The target was the Integrase SAM-like N-terminal domain-containing protein from Bifidobacterium breve.

Target sequence: MANVTRYKTSKGEVRYRVRYRKPDGTQTDTGGVRRKIDAENWAAKRVTVAKAEGTYIDPTAGKITVGELAPAWLAKKKLSAKPSHYRNLEGAWEKWVKPEWGNTPVSAVTREAAQRWVTGISQGKTAKDEQGNEIVLAKPRSASVVLRAHGVLAGIIG

Starting minibinder sequence: MKNVDFSNPKDVRRFFEEVAKQNGDPFAFPDAIEKSADGDITPEQAEIIGQVFVDFMSPVYDQ

Computed backbone of the complex, before any changes:
């Protein structure tokens, strides 16, 4: 079964991506499709051709998400960690990791995306009001917060 | 570890390597930073610490 997903380009234009996996385990996708119907038609043709050639792989195979792995990992930590340490791990999961990565397949978690993520946590975020005064939208976070958040992500996917 | 310069990425990496040698718990790293007077770490140093840690843990991304 091929997947059709919707995304926005950096210019805000809507595009569609078609993804399926070949029998050798490689993932084939075609992005940049402007109309949903064209992506769906392409996907239907590829599924039909892949079945006829014996190359069809269910596109949902190997898509276990960080959020699907997290409960087992947290349960394991609850048994082995001191209660206060476990509360910190659970808190970091709920506040930092789950909102960013919960719906992300483990295979899609990249080092580069993790770099951007931890930089954002440490830097915080500001904006300016109409008078030009700086408003803090998110305060910079300590090194221990950053390390704890990343450690939870790394522990779940490792 | 002595005299860690948390503004120097090489020192930060050595710090993580030393913590890993002394402790098999993967969550010793936040505790070690807190013991190193986390309140004395600037936001810029915290950013460096985070970036080095992602690189230190990079094998988890090679799946």
């Amino acid at each position: 079964m091929a997947n059709v997903t919707r995304y926005k380009t950096s210019k805000g234009e809507v595009r569609y991506r078609v993804r399926y996996r070949k029998p050798d385990g490689t993932q084939t996708d075609t992005g940049g499709v402007r109309r949903k119907i064209d992506a769906e038609n392409w996907a239907a043709k590829r599924v039909t051709v892949a079945k006829a050639e014996g190359t069809y792989i269910d596109p949902t195979a190997g898509k276990i998400t960080v959020g699907e792995l997290a409960p087992a990992w947290l349960a394991k930590k609850k048994l082995s960690a001191k209660p206060s340490h476990y509360r910190n791990l659970e808190g970091a999961w709920e506040k930092w990791v789950k909102p960013e990565w919960g719906n992300t397949p483990v295979s899609a978690v990249t080092r580069e995306a993790a770099q951007r993520w931890v930089t954002g946590i440490s830097q915080g975020k500001t904006a300016k009001d109409e008078q030009g005064n700086e408003i803090v939208l998110a305060k910079p976070r300590s090194a221990s917060v950053v390390l704890r958040a990343h450690g939870v992500l790394a522990g779940i996917i490792g | 570890m002595k005299n860690v310069d948390f503004s120097n990425p090489k020192d930060v990496r050595r710090f993580f390597e030393e913590v890993a040698k002394q402790n098999g718990d993967p969550f010793a790293f936040p505790d070690a930073i807190e013991k190193s007077a986390d309140g004395d770490i600037t936001p810029e140093q915290a950013e460096i610490i985070g970036q080095v840690f992602v690189d230190f843990m990079s094998p988890v991304y090679d799946q």

All structures and binding outcomes described here were predicted by computation, and none was measured.

## Variant 1: Tyr61Leu

Tyr61Leu made a far poorer predicted binder than the starting design, which remained the incumbent. Tyr61, on the binder's third helix, had rested against the target's Val109, Thr110, Arg111, Ala114, His150 and Ile157, and hydrogen-bonded to His150. The variant could not be placed reliably on the target. Leucine is shorter and lacks both ring and hydroxyl, so it probably could not span this broad site.

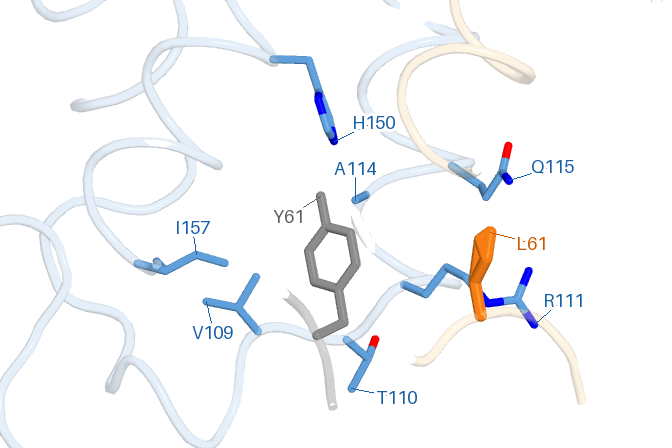
Tyr61Leu laid onto the earlier pose near target Val109, Arg111, His150 and Ile157, with the old side chain gray, the new one orange and target residues blue. Here and below, any dashes link polar atoms that lie close in one sampled model; the text counts only contacts that most of the models share.

## Variant 2: Pro30Trp/Glu47Ser

The Pro30Trp/Glu47Ser variant was a poorer predicted binder. In the binder's second helix, tryptophan kept proline's contacts with target Leu147 and Arg148 and also reached His85 and Leu89. In the third, Glu47 had packed against target Thr119 and Gln123 and hydrogen-bonded to the latter, whereas serine only grazed Ser122 and Gln123. Binder Glu34 also lost its salt bridge to target Arg148. Either mutation could have been responsible.

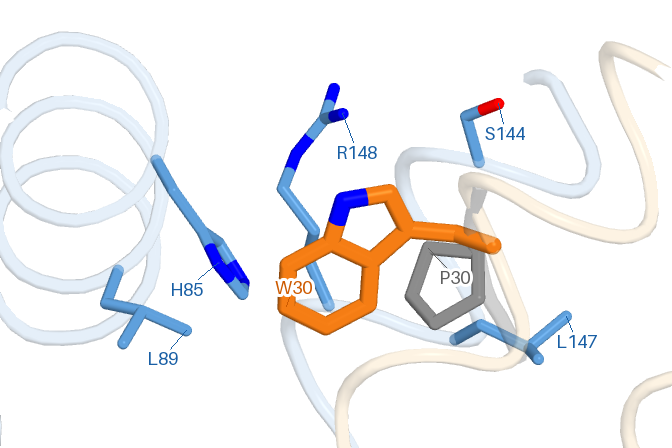
Pro30Trp with target His85, Leu89, Leu147 and Arg148.

## Variant 3: Pro30Leu

On its own, Pro30Leu also gave a poorer predicted binder. Proline had sat against target Leu147 and Arg148, but with leucine no dependable pose emerged. Since both residues are nonpolar, proline's compact shape or its restraint of the backbone may have been what mattered.

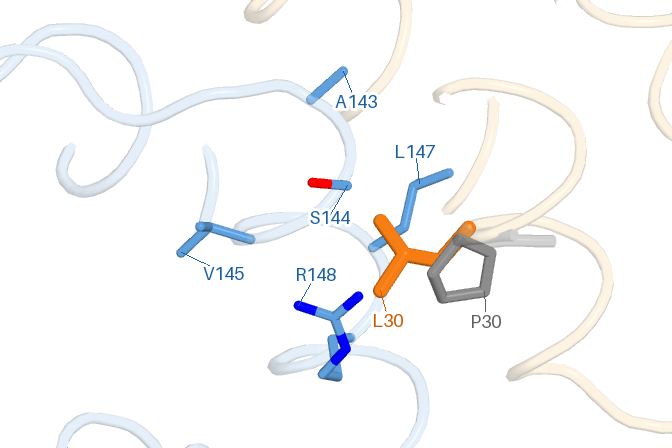
Pro30Leu laid onto the earlier pose beside target Ser144, Leu147 and Arg148.

## Variant 4: Ser58Glu/Tyr61Arg

Combining Ser58Glu with Tyr61Arg produced a poorer predicted binder. Binder Ser58 had only brushed target Arg111, and the variant's pose was too uncertain to show whether glutamate paired with it. Arginine at position 61 replaced a ring with a flexible cation at a partly nonpolar site that already included Arg111. That mismatch was plausible, but the two mutations were not separated.

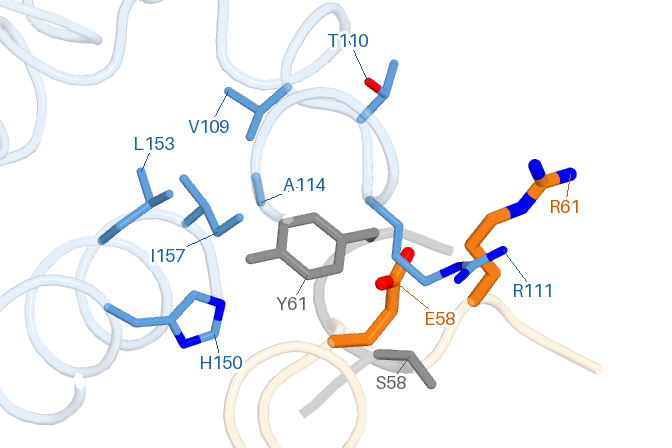
Ser58Glu/Tyr61Arg laid onto the earlier pose near target Arg111, Ala114, His150 and Ile157.

## Variant 5: Glu47Gln

Glu47Gln yielded a better predicted binder and became the incumbent. Like the glutamate before it, the binder's glutamine packed against target Thr119 and Gln123 and hydrogen-bonded to Gln123, so the contacts did not explain the gain. A neutral side chain may have suited these uncharged partners because it costs less to draw out of water.

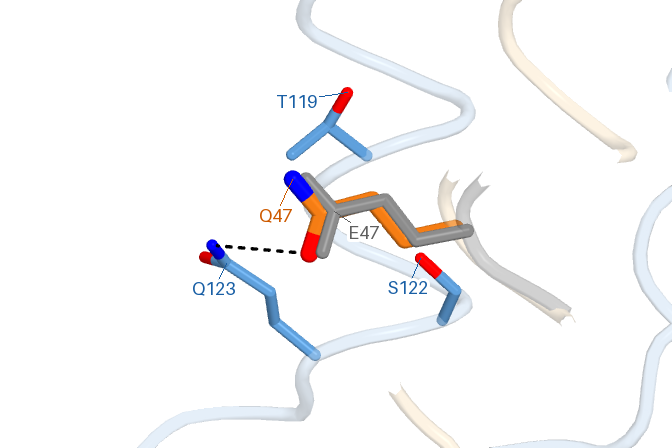
Glu47Gln beside target Thr119, Ser122 and Gln123.

## Variant 6: Phe53Ser

With Phe53Ser, the design became a far better predicted binder, and this variant took over as incumbent. Phe53, in the binder's third helix, had leaned on target Leu147 and His150, whereas serine formed a hydrogen bond to His150. Binder Val60 gained contact with target Gly158, while Glu34 stopped packing against target Ser144 and Tyr61 against His150. A small polar side chain may have let the helix settle more comfortably than the bulky ring had allowed.

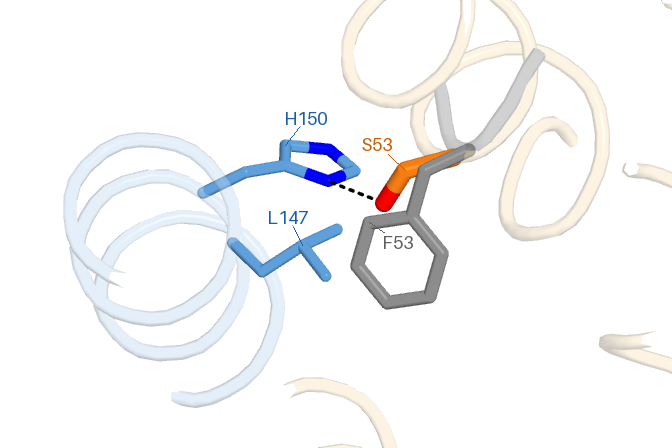
Phe53Ser with target Leu147 and His150.

## Variant 7: Ala46Thr/Phe restored by Ser53Phe

Ala46Thr/Ser53Phe was a poorer predicted binder than the incumbent. Threonine touched target Ala143 just as alanine had. The restored phenylalanine returned to target Leu147 and His150 at the expense of serine's hydrogen bond, and binder Gln47 lost contact with target Thr119. The result agreed with a preference for serine at position 53, although threonine may have contributed.

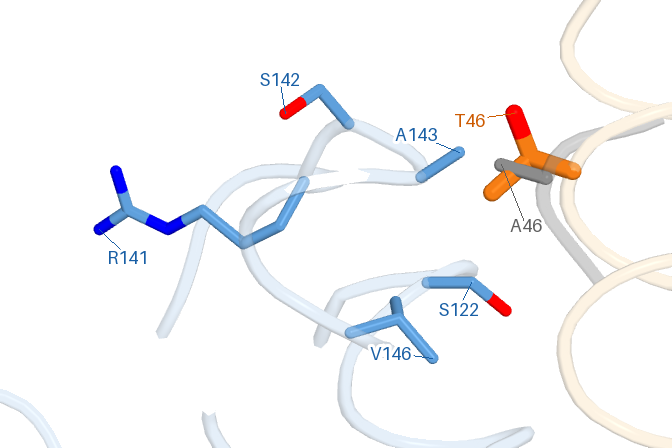
Ala46Thr among target Ser122, Ser142, Ala143 and Val146.

## Variant 8: Phe16Arg

A far poorer predicted binder resulted from Phe16Arg. In the incumbent, Phe16 on the binder's first helix made only glancing contact with target Leu147, yet the variant had no trustworthy pose. So light a contact hardly accounted for the loss. The ring may have supported the binder's own hydrophobic core, where a charge would be costly.

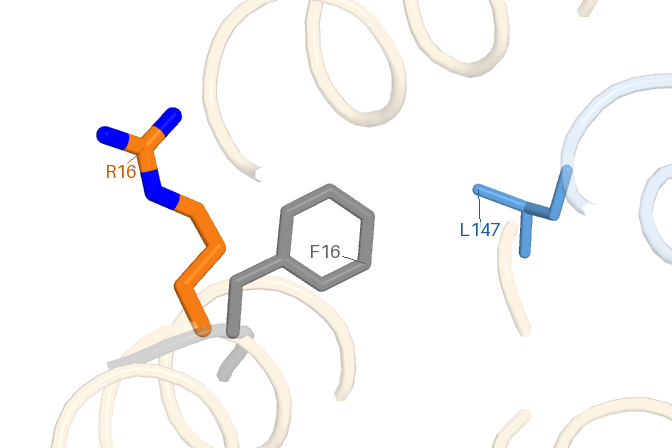
Phe16Arg near target Leu147.

## Variant 9: Pro30Asp/Met57Glu

Pro30Asp/Met57Glu gave a far poorer predicted binder. Aspartate kept proline's contact with target Leu147, lost the one with Ser144 and formed a salt bridge to Arg148. Glutamate, on the binder's third helix, lay against target His150 as methionine had, and also reached Ala154. Burying carboxylates beside nonpolar residues, or losing proline's rigidity, may have outweighed the new ion pair, but neither mutation was tested alone.

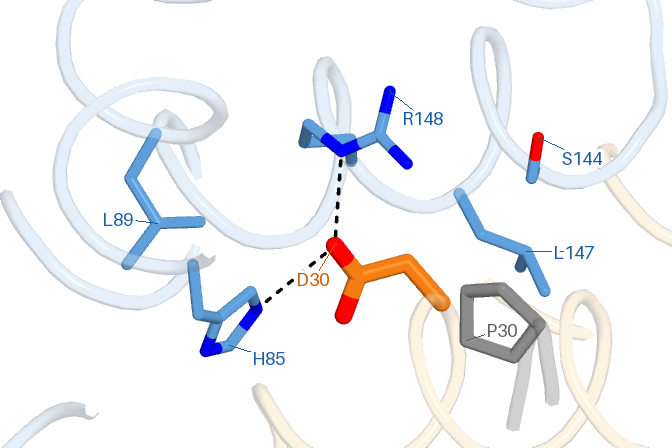
Pro30Asp with target Ser144, Leu147 and Arg148.

## Variant 10: Ser53His/Val60Met

The pair Ser53His/Val60Met made a poorer predicted binder. Histidine preserved the hydrogen bond to target His150 and added packing against it and Leu147. Near the binder's C-terminus, methionine retained valine's contacts with target Ala154 and Gly158 but lost Ile157. A hydrogen bond from position 53 was thus no guarantee, and either renewed bulk there or the loss of valine's fit could have been at fault.

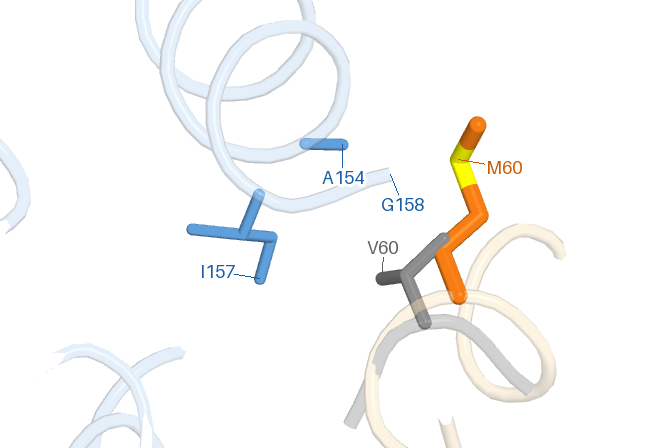
Val60Met against target Ala154, Ile157 and Gly158.

## Variant 11: Val54His/Tyr61Phe

Val54His/Tyr61Phe proved a far poorer predicted binder. Val54, in the binder's third helix, had nestled among target Ala114, Gln115, Val118 and His150, while Tyr61 had hydrogen-bonded to His150. The variant's placement was unreliable. Histidine may have crowded valine's site, and phenylalanine lacked the hydroxyl for that bond, but their separate effects remained unknown.

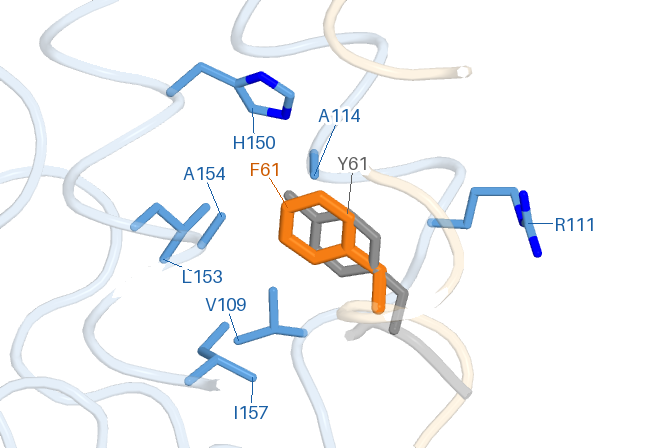
Tyr61Phe near target Val109, Arg111, His150 and Ile157.

## Variant 12: Phe29Glu/Met57His

Introducing Phe29Glu/Met57His led to a poorer predicted binder. Phe29, in the binder's second helix, had skimmed target Leu147, and glutamate made no lasting contact. Histidine took over methionine's packing on target His150. Binder Asp31 gained a salt bridge to target Arg148, but Phe27 came away from target Trp73, His85 and Leu89. Losing that aromatic packing may have been the cost, whichever mutation caused it.

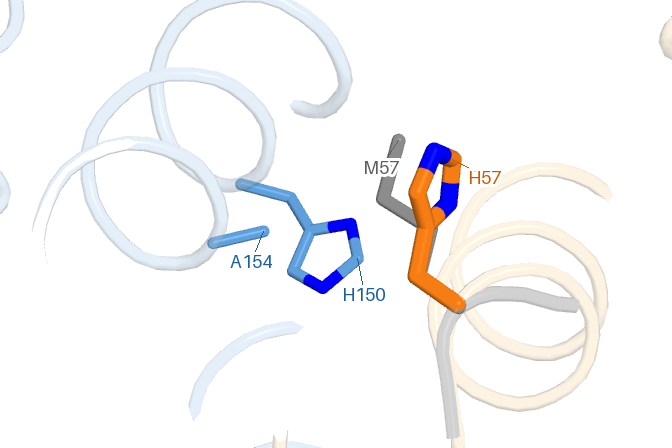
Met57His beside target His150 and Ala154.

## Variant 13: Phe29Gly

Phe29Gly alone was a far poorer predicted binder. Only a marginal contact with target Leu147 was removed directly, but neighboring binder residues shifted: Phe27 left target His85 and Val152 and met Gly155, and Pro30 left Ser144. Glycine is flexible and has no side chain to pack, which suggested that nonpolar bulk at position 29 helped hold the second helix in place.

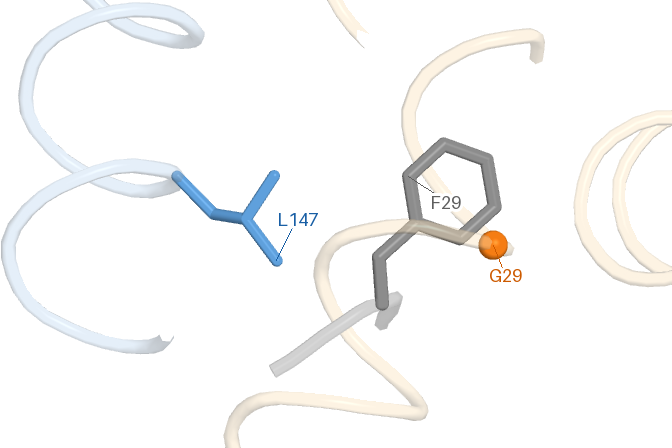
Phe29Gly near target Leu147.

## Variant 14: Val54Tyr

Replacing valine through Val54Tyr produced a far poorer predicted binder. The snug contacts with target Ala114, Gln115, Val118 and His150 gave way to an uncertain pose. This single mutation suggested that the site had too little room for an aromatic ring, consistent with the earlier histidine variant.

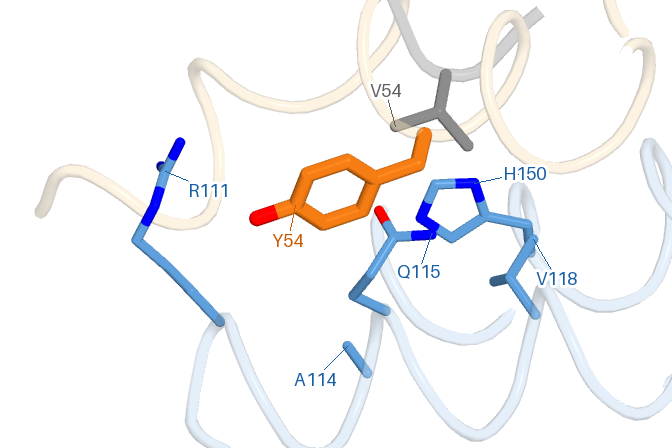
Val54Tyr among target Ala114, Gln115, Val118 and His150.

## Variant 15: Pro26Ile

Pro26Ile made a better predicted binder and was carried forward as the incumbent. Pro26, in the binder's second helix, had made no persistent contact, whereas isoleucine packed against target His150 and Gly151. Glycine leaves a helix surface open to close approach, and the branched nonpolar side chain probably covered that space. The gain came despite the loss of a hydrogen bond from binder Gln63 to the backbone of target Ile157.

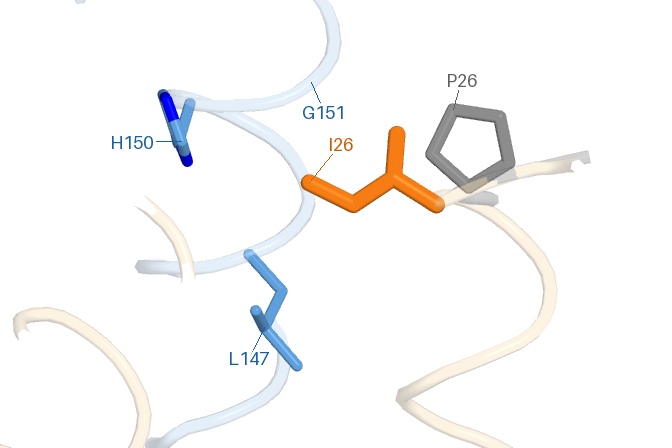
Pro26Ile with target Leu147, His150 and Gly151.

## Variant 16: Val54Ala/Asp55Phe

Val54Ala/Asp55Phe was a far poorer predicted binder. Binder Asp55 had formed a salt bridge with target Arg111 and a hydrogen bond with Gln115, and phenylalanine could supply neither. Alanine would also have filled less of valine's site beside target Ala114 and Val118. With no reliable pose, the loss could not be assigned to one mutation.

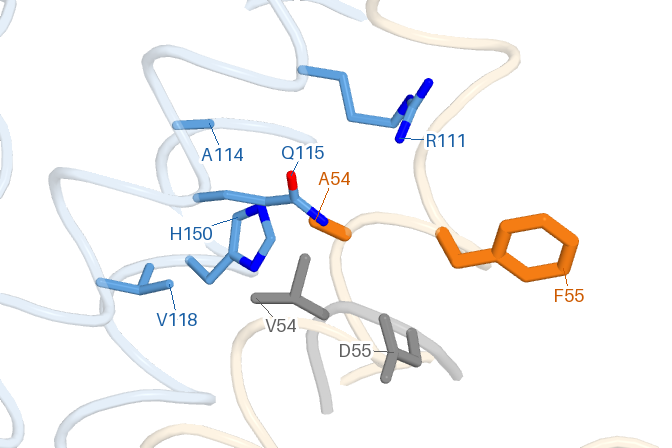
Val54Ala/Asp55Phe near target Arg111, Gln115, Val118 and His150.

## Variant 17: Phe27Trp

Enlarging a ring with Phe27Trp gave a poorer predicted binder. Tryptophan met the same target residues as phenylalanine, namely Trp73, His85, Leu89, Gly151 and Val152, while binder Ile26 lost contact with target His150. The larger ring found no new partners and may have nudged its neighbor aside.

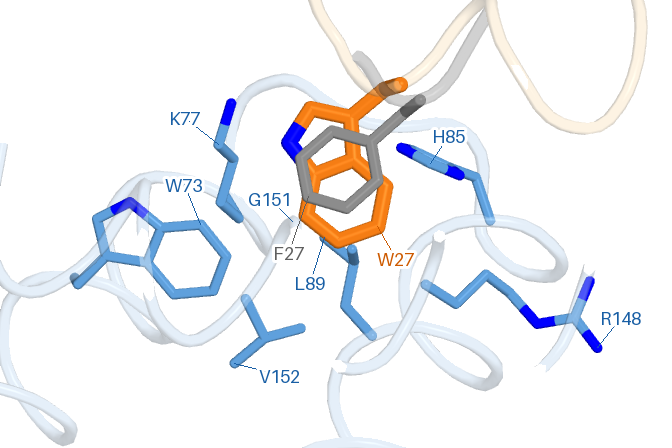
Phe27Trp among target Trp73, His85, Leu89, Gly151 and Val152.

## Variant 18: Phe29Ile/Gln47Leu

Phe29Ile/Gln47Leu emerged as a better predicted binder and replaced the incumbent. Isoleucine, like phenylalanine, only skimmed target Leu147. Leucine packed against target Gln123, whereas glutamine had lain against Thr119. Binder Phe16 gained packing on target Leu147, and Pro30 and Asp31 engaged Arg148, the latter through a salt bridge. Some contacts disappeared, including those of binder Ile26 with target His150 and Ala46 with Ala143. Keeping position 29 nonpolar and position 47 uncharged fitted the earlier results, but neither mutation could be credited alone.

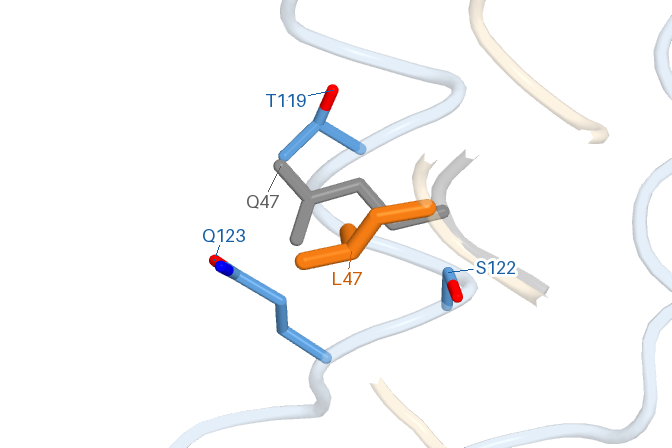
Gln47Leu beside target Thr119, Ser122 and Gln123, with the old binder laid onto the new pose.

## The resulting design

This last variant was the best overall. It differed from the start by Pro26Ile/Phe29Ile/Glu47Leu/Phe53Ser and was a far better predicted binder, with a confidently modelled interface.

Final sequence: MKNVDFSNPKDVRRFFEEVAKQNGDIFAIPDAIEKSADGDITPEQALIIGQVSVDFMSPVYDQ

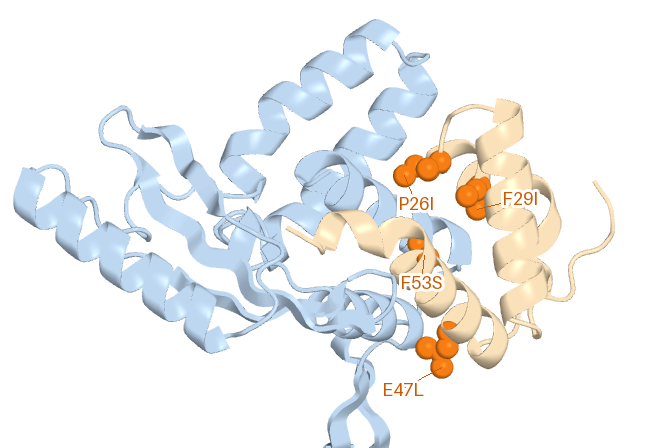
The final complex, with the target pale blue, the binder pale orange and the side chains changed from the start as orange spheres.

The predictions favored an interface carried by the binder's second and third helices. On the second, they favored isoleucine at 26 over target Gly151, phenylalanine at 27 against Trp73, His85 and Leu89, and proline at 30 against Leu147. Binder Asp31 and Glu34 paired with target Arg148, and Asp38 hydrogen-bonded to Ala143 and Ser144, although these acids were never varied. Nonpolar residues at 16 and 29 appeared to give structural support.

On the third helix, the preferred residues were an uncharged glutamine or leucine at 47, a small serine at 53, valine at 54 and tyrosine at 61, with the serine and tyrosine both hydrogen-bonding to target His150. Binder Asp55 paired with target Arg111, while Met57 and Val60 covered the surface around Ala154, though these three were changed only alongside other mutations.

The predictions weighed against rings at 53 or 54, tryptophan at 27, glycine at 29, arginine at 16 and each replacement tried for Pro30 or Tyr61. Added bulk or a new salt bridge did not by itself ensure a better predicted binder.